User: A glutamate on one helix of this Xanthomonas response regulator meets both chains of an antibody Fv. What substitutions suit the surface around it?

Target: GVRVQLVDDDQDSREAVMQFLMLAGAQVQAAGSVDAAEHCLANAHFDVLVSDIAMPLRDGYDLIRTVRSGGADLPRHIPAVALTAYVREEDRDRAVVAGFDAHMGKPVEPPGLVDLIERLILPTRAVRAAVE

Starting design: VH: QVQLVQSGAEVKKPGASVKVSCKASGYTFANYIINWVRQAPGQGLEWMGWILPAFSYANYAQKVQGRVTMTADTSTSTAYMDLRSLRSDDTAVYYCARLRFGFRFLKLRIMDVWGQGTTVTVSS VL: DIVMTQTPLSLSVTPGQPASISCKSSQSLVHGGVYTLLYWYLQKPGQPPQLLIYEVSNRFSGVPDRFSGSGSGTDFTLKISRVEAEDVGIYYCMQNLHYLSTFGQGTKVEIK

Computed backbone of the complex, before any changes:
């Protein structure tokens, strides 16, 4: 199955997205903060990171920059999706510059998120299958 | 064993509404998308939209946007399609069809089980 | 919307002879660089549609091996090697990129 690291500080939003991804057949590890997410990412394998941007103290930009730097055994190249309430062109540009591969506006549209995750992870899985 | 059973034929006048039901059995209803597809007499298949019952989330074809509401009742495993402001060109057989949804069904994004169809006739 | 165009729209075939149906999409149906989300359905007289072929060339369970699908990108073909009486009906190609299905116009296959 698809293993997802989900990061969102809002408990209700986090639970809703987690339940949707599990319905779609993913294994989901949910984290309520950047620090918790970094811990999970350093200690388990995930196929994709799905992270809210707006979080207190350290935000989703802090998380992805740290991940892309490869520090603390973090998965430098993990496919990553930003979730944002702001879908302006400049918000999209900021997400890409920070290191996210894609973004999606909130509230999350369930089939759209599944479709987006598949587009990000399928090339990686196809390469792995060919090598193995 | 997996079945979709639809409500019976309807005759309506222009301007009225119709609500077609689609009762599922033999599988976990909430976990699959239900599509609605119609077929006018002598014409091809036309996708109208779908509902994901677990979240009451629906998506509609542009042609019927604003006139259609798709709902689902997970406690009775029944999907509904409500089409309003009926016109004579809404005369068709209306099908519900189960669509496989999720990461495990990628290349099997198929409408694998279809209802028997519901004939809706719109005439003066 | 992704437009699916079938040719021919009608086909009259002598029993035992081959049939070929073309389907062309207005844009690529490749998903994630890996899978091509193109499907074929058959609607027999008085019945709802039934799946024949998924992901371009894979026969669905119970579909006879006289049915085969091929193609890539935007150009696809369904072939019936030897048409039988039970194959009469309307054949549709369908795409499901982004969970937004569209069907071709249909190809009616009849026996001479």
């Amino acid at each position: 199955g698809v293993r997802v690291q989900l990061v969102d500080d809002d408990q209700d939003s986090r639970e809703a997205v987690m339940q949707f991804l599990m319905l779609a057949g993913a294994q989901v590890q949910a984290a309520g903060s950047v620090d918790a997410a970094e811990h999970c990412l350093a200690n388990a394998h995930f196929d994709v990171l799905v992270s809210d941007i707006a979080m207190p103290l350290r935000d989703g930009y802090d998380l992805i920059r740290t991940v892309r730097s490869g520090g603390a055994d973090l998965p430098r190249h993990i496919p990553a999706v930003a979730l944002t309430a702001y879908v302006r062109e400049e918000d999209r540009d900021r997400a890409v510059v920070a290191g996210f591969d894609a973004h999606m506006g909130k509230p999350v549209e369930p089939p759209g998120l599944v479709d987006l995750i598949e587009r990000l992870i399928l090339p990686t899985r196809a390469v792995r299958a060919a090598v193995e | 064993q997996v079945q979709l059973v639809q409500s019976g034929a309807e005759v309506k006048k222009p301007g009225a509404s119709v609500k077609v039901s689609c009762k599922a059995s033999g599988y976990t209803f909430a976990n699959y998308i239900i599509n609605w597809v119609r077929q006018a007499p002598g014409q091809g298949l036309e996708w109208m939209g779908w509902i994901l019952p677990a979240f009451s989330y629906a998506n509609y074809a542009q042609k019927v946007q604003g006139r259609v509401t798709m709902t689902a009742d997970t406690s009775t495993s029944t999907a509904y399609m409500d089409l309003r402001s009926l016109r004579s060109d809404d005369t068709a057989v209306y099908y519900c069809a189960r669509l496989r949804f999720g990461f495990r069904f990628l290349k099997l994004r198929i409408m694998d089980v279809w209802g028997q169809g519901t004939t809706v006739t719109v005439s003066s | 919307d992704i437009v699916m165009t079938q040719t021919p729209l009608s086909l009259s075939v002598t029993p035992g002879q081959p049939a070929s149906i073309s389907c062309k999409s207005s844009q690529s149906l490749v998903h994630g660089g890996v899978y091509t989300l193109l499907y074929w359905y058959l609607q027999k007289p008085g019945q709802p549609p039934q799946l024949l072929i998924y992901e371009v060339s894979n026969r669905f369970s119970g579909v006879p091996d006289r049915f085969s699908g091929s193609g890539s990108g935007t150009d696809f073909t369904l072939k019936i090697s030897r048409v039988e009486a039970e194959d009469v009906g309307i054949y549709y190609c369908m795409q499901n990129l982004h969970y937004l299905s569209t069907f071709g116009q249909g190809t009616k296959v009849e026996i001479k």

Expert: Every structure and binding outcome here is computed, not measured. Numbering runs sequentially along each chain; binder residues carry VH or VL, and the rest are the target's. Each round modifies the template, the best design so far.

User: Does VH Phe55Tyr + Gly102Leu + Phe103Ile + Leu106Asn cost any binding?

Expert: Yes, predicted binding falls sharply. No reliable pose emerges, so the cause is uncertain. In the template, VH Phe103 fills a hydrophobic patch including Val2, Ala24, Val114 and Ile117, which isoleucine may cover less well.

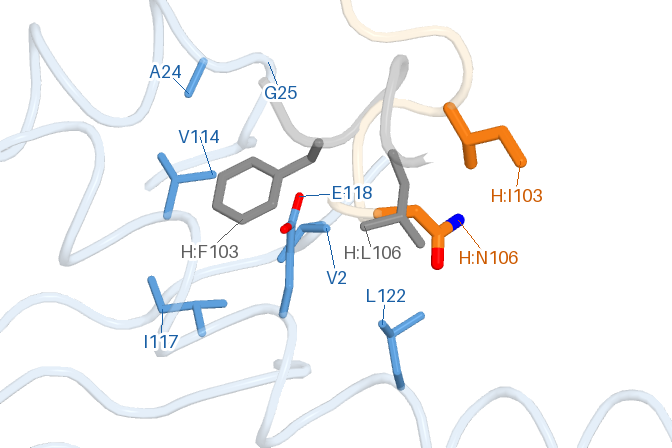
VH Phe103Ile + Leu106Asn overlaid on the earlier pose near Val2, Ile117 and Leu122, with old side chains gray, new ones orange and target residues blue. Dashes in these pictures mark polar contacts in a single prediction; the text goes by what most predictions agree on, which may be fewer bonds.

User: Does VH Leu108Lys + VL Val30Leu make a better or worse binder?

Expert: A better one, as predicted, and it becomes the template. Neither position touches the target steadily, so the effect seems indirect. VH Phe105 gains packing and a backbone hydrogen bond with Glu118, while VL His98 loses its bond to Asp115.

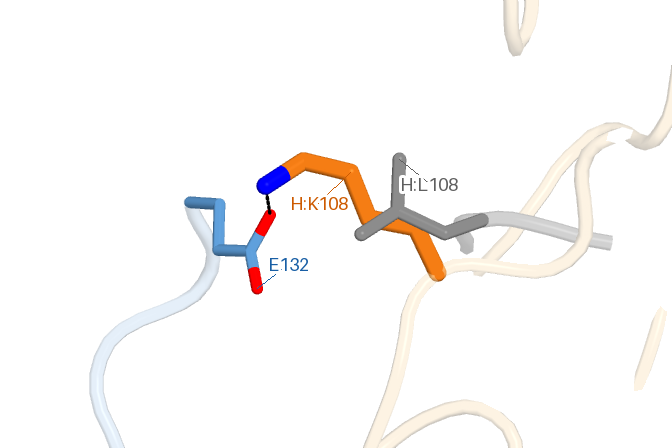
VH Leu108Lys, shown with Glu132.

User: Consider VH Phe55Leu + Leu106Tyr with VL His31Asp + Tyr99Leu. Does it raise, lower or preserve binding?

Expert: It lowers predicted binding. VL Asp31 pairs with Arg119, but gives up histidine's hydrogen bond to Glu118 and puts negative charge beside Asp115. VH Leu55 loses Gln19 and VL Leu99 loses Asp115, while VH Tyr106 bonds to Arg125.

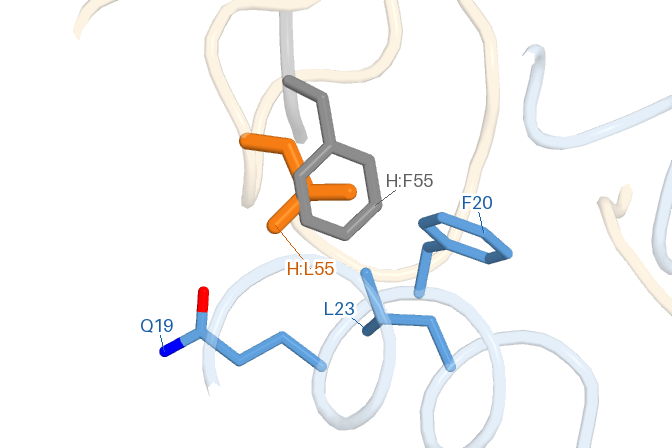
VH Phe55Leu beside Gln19, Phe20 and Leu23.

User: Is binding lost with VH Tyr32Asn + Ile34Val and VL His31Phe + Leu37Ala?

Expert: No, modelled binding improves, giving a new template. The pose shifts, and VL 31 trades Asp115 and Glu118 for Met104, Gly112 and Leu116, a nonpolar surface that plausibly suits phenylalanine. The other three positions make no steady contact but may influence the shift.

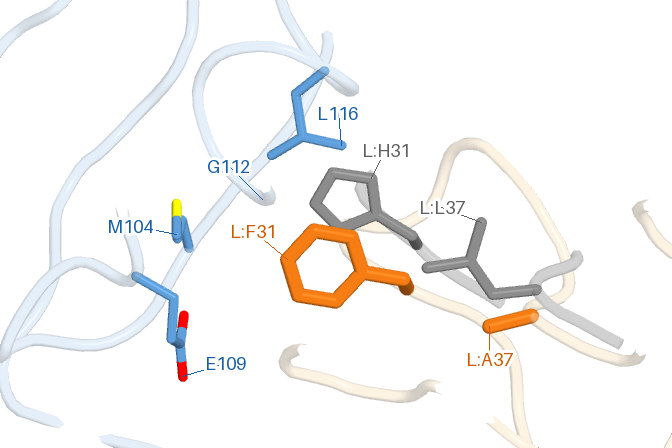
VL His31Phe + Leu37Ala near Met104, Gly112 and Leu116, with the old binder overlaid on the new pose.

User: Better or worse with VH Leu52Arg + Phe55Met + Gly102Leu and VL Glu55Arg?

Expert: Far worse in the prediction, with no dependable pose. Arginines replace both VH Leu52, which lies against Leu23, and VL Glu55, the salt-bridge partner of Arg119. Either could be a poor chemical match.

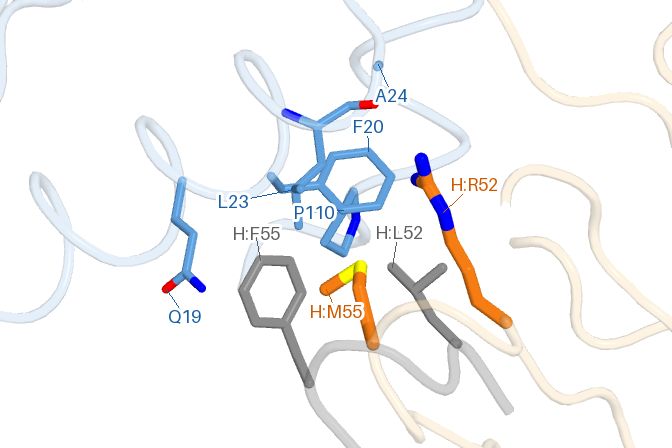
VH Phe55Met + Leu52Arg near Phe20, Leu23 and Pro110.

User: Which way does VH Asn31Leu + Arg104Trp + Arg109Pro with VL Tyr35Lys move binding?

Expert: Steeply down, by prediction. VH Pro109 cannot keep arginine's salt bridges to Asp115 and Glu118, VH Trp104 loses a backbone bond to Glu118, and VH Leu31 only grazes Leu23. VL Lys35 pairs with Asp115 but loses Leu116 and sits near the like-charged Arg119.

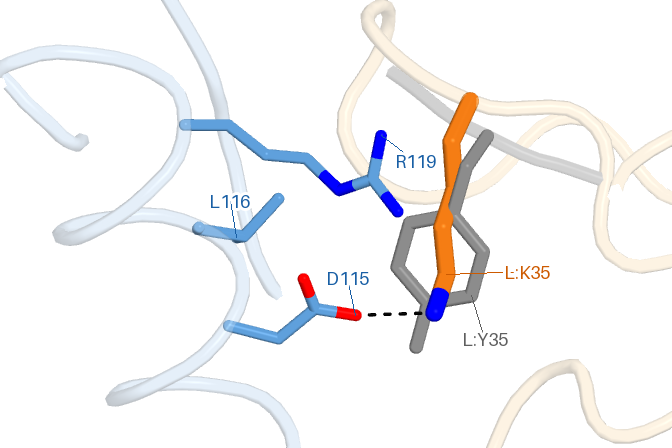
VL Tyr35Lys with Asp115, Leu116 and Arg119.

User: Is there a cost to VH Asn31Met + Phe103Tyr with VL Tyr35Leu + His98Tyr?

Expert: Yes, a large predicted one, and the pose is unresolved. VH Tyr103 may push a hydroxyl into the hydrophobic patch, and VL Leu35 cannot make tyrosine's hydrogen bond to Asp115.

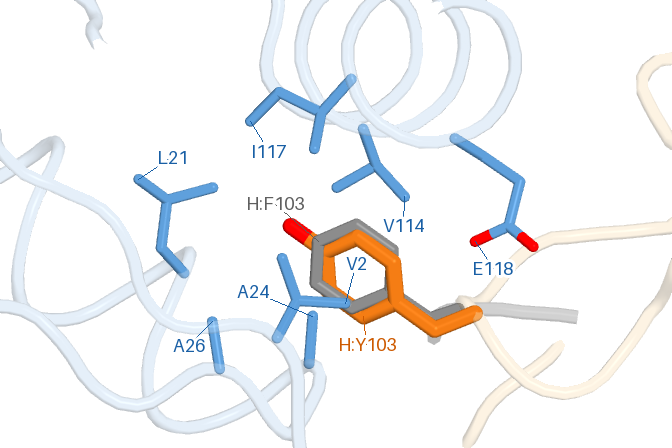
VH Phe103Tyr among Val2, Ala24, Val114 and Ile117.

User: Is the binder better or worse for VH Gly102His with VL Phe31Lys + Gly32Asp + Glu55Gln?

Expert: It is predicted to be much worse, without a trustworthy pose. The template's nonpolar contact at VL Phe31, backbone bond from VL Gly32 to His103, and salt bridge from VL Glu55 to Arg119 are all put at risk.

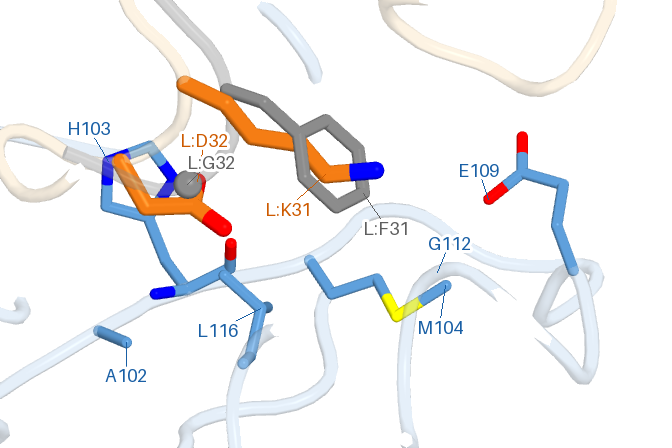
VL Phe31Lys + Gly32Asp overlaid on the earlier pose near His103, Met104 and Leu116.

User: Consider VL Gly32Asn + Tyr35Lys. What happens to binding?

Expert: Computed binding drops greatly. The pose shifts: VL Asn32 leaves His103 for the Glu118 backbone, VL Lys35 holds no steady contact, and VH Phe103 loses its backbone bond to Ala24. The glycine and tyrosine may together hold the light chain in place.

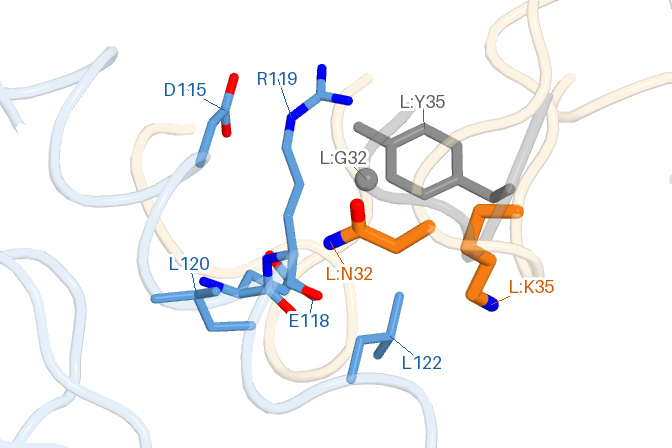
VL Gly32Asn + Tyr35Lys near Asp115, Glu118 and Arg119, with the old binder overlaid on the new pose.

User: Does VH Tyr57Glu + VL Phe31Ile sacrifice binding?

Expert: Yes, a great deal is predicted to go. VH Glu57 loses tyrosine's contact with Pro110, perhaps repelled by Glu109. The smaller VL Ile31 keeps Leu116 but reaches neither Met104 nor Gly112.

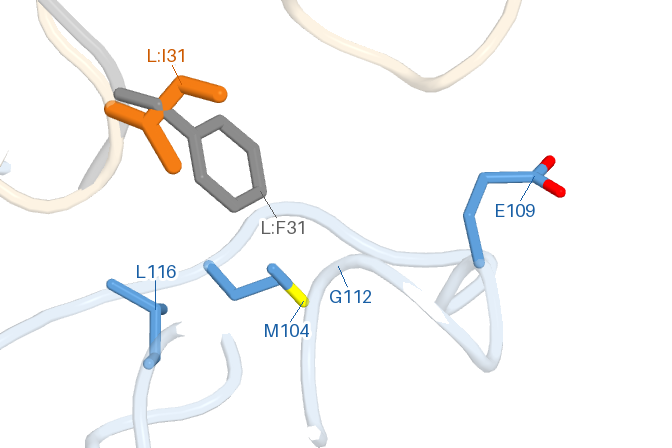
VL Phe31Ile near Met104, Gly112 and Leu116.

User: How does the binder fare with VH Ile33Leu + Tyr57His + Gly102Asp and VL Gly33Asp?

Expert: Far worse, computationally, with no credible pose. Every variant replacing VH Gly102 has ended this way. It lies close to Ala24, Val114 and Glu118, so a side chain may not fit, though it never changes alone.

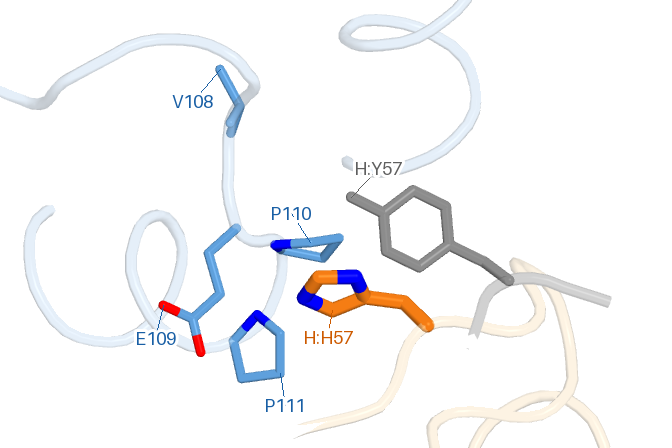
VH Tyr57His beside Glu109, Pro110 and Pro111.

User: Does VH Phe105Pro + VL Tyr99Arg raise, lower or preserve binding?

Expert: It lowers predicted binding severely. VH Pro105 sheds phenylalanine's contacts with Ile121 and Leu122, and the backbone bond to Glu118 disappears. VL Arg99 abandons Pro111, Gly112 and Asp115 for Glu109.

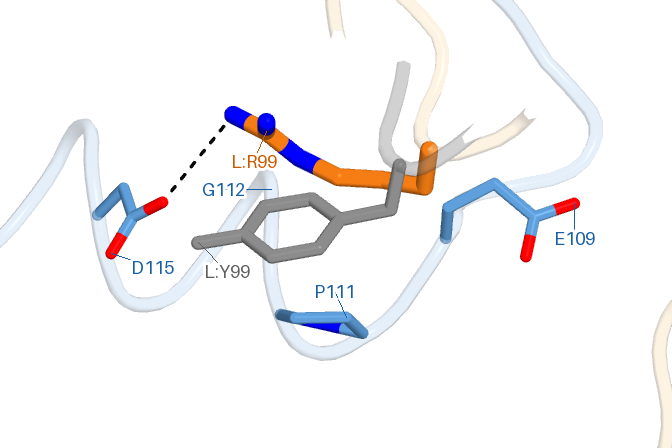
VL Tyr99Arg near Glu109, Pro111 and Asp115.

User: Does VH Phe55Ser + VL Tyr99Trp cost anything?

Expert: Yes, modelled binding weakens. VH Ser55 merely brushes Phe20, where the ring also covered Gln19 and Leu23. VL Trp99 keeps Pro111 and Gly112 and adds Glu109, but loses Asp115.

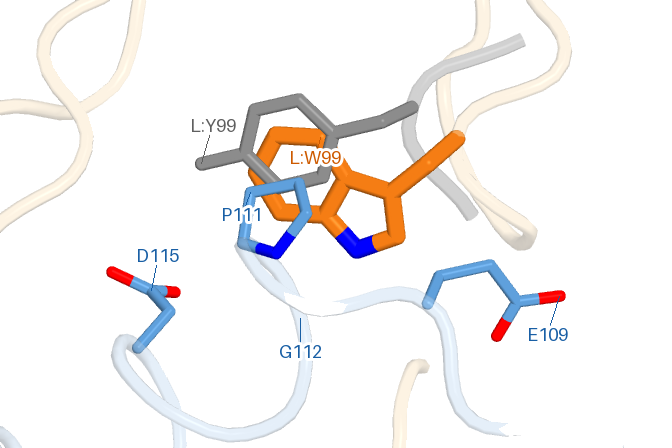
VL Tyr99Trp with Glu109, Pro111, Gly112 and Asp115.

User: Better or worse with VH Ile33Leu and VL Phe60Asp + His98Asn + Tyr99Phe?

Expert: Better, as predicted, and these substitutions are kept. VL Phe99 retains Pro111, Gly112 and Asp115 without tyrosine's hydrogen bond, suggesting the ring matters more than the hydroxyl. VL Asn98 lacks histidine's bond to Glu109, but VH Tyr57 and VH Asn59 now bond there. VH Leu33 stays against Pro111, and VL Asp60 makes no steady contact. No single substitution can be credited.

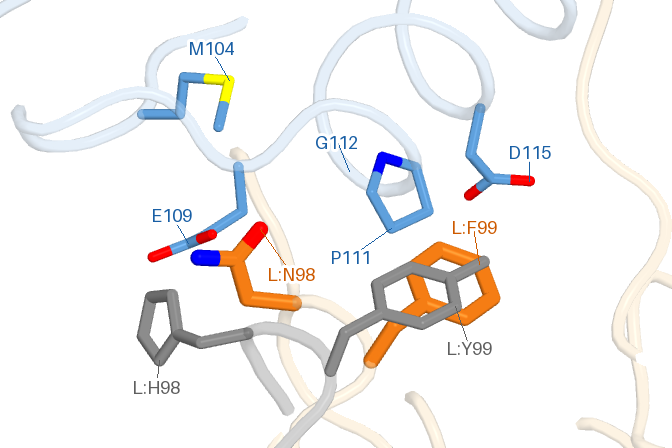
VL Tyr99Phe + His98Asn near Glu109, Pro111 and Asp115.

User: Which design comes out best, and what does this target want?

Expert: That last design, combining rounds 2, 4 and 14, is predicted to bind far better than the start, with a confidently modelled interface.

Final design: VH: QVQLVQSGAEVKKPGASVKVSCKASGYTFANNLVNWVRQAPGQGLEWMGWILPAFSYANYAQKVQGRVTMTADTSTSTAYMDLRSLRSDDTAVYYCARLRFGFRFLKKRIMDVWGQGTTVTVSS VL: DIVMTQTPLSLSVTPGQPASISCKSSQSLLFGGVYTALYWYLQKPGQPPQLLIYEVSNRDSGVPDRFSGSGSGTDFTLKISRVEAEDVGIYYCMQNLNFLSTFGQGTKVEIK

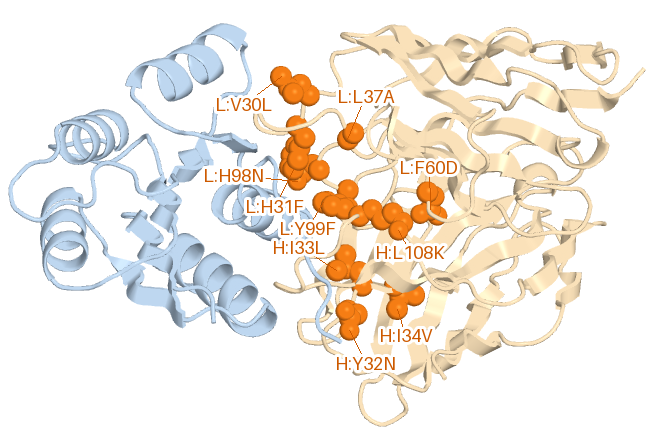
The final complex, target pale blue and binder pale orange, with side chains that differ from the start as orange spheres.

Although substitutions always came in groups, the predictions favor aromatic rings on the nonpolar patches: VH Phe55 at Phe20 and Leu23, VH Phe103 at Val114 and Ile117, VH Phe105 at Ile121 and Leu122, VL Phe31 at Leu116, and VL Phe99 at Pro111.

They also favor matched polar partners: VH Arg109 for Asp115 and Glu118, VL Tyr35 for Asp115, VL Glu55 for Arg119, and VH Tyr57 and VH Asn59 for Glu109. They argue against shrinking those rings, adding charge on nonpolar patches or beside like charge, placing proline at VH 105 or 109, and replacing the glycines at VH 102 and VL 32.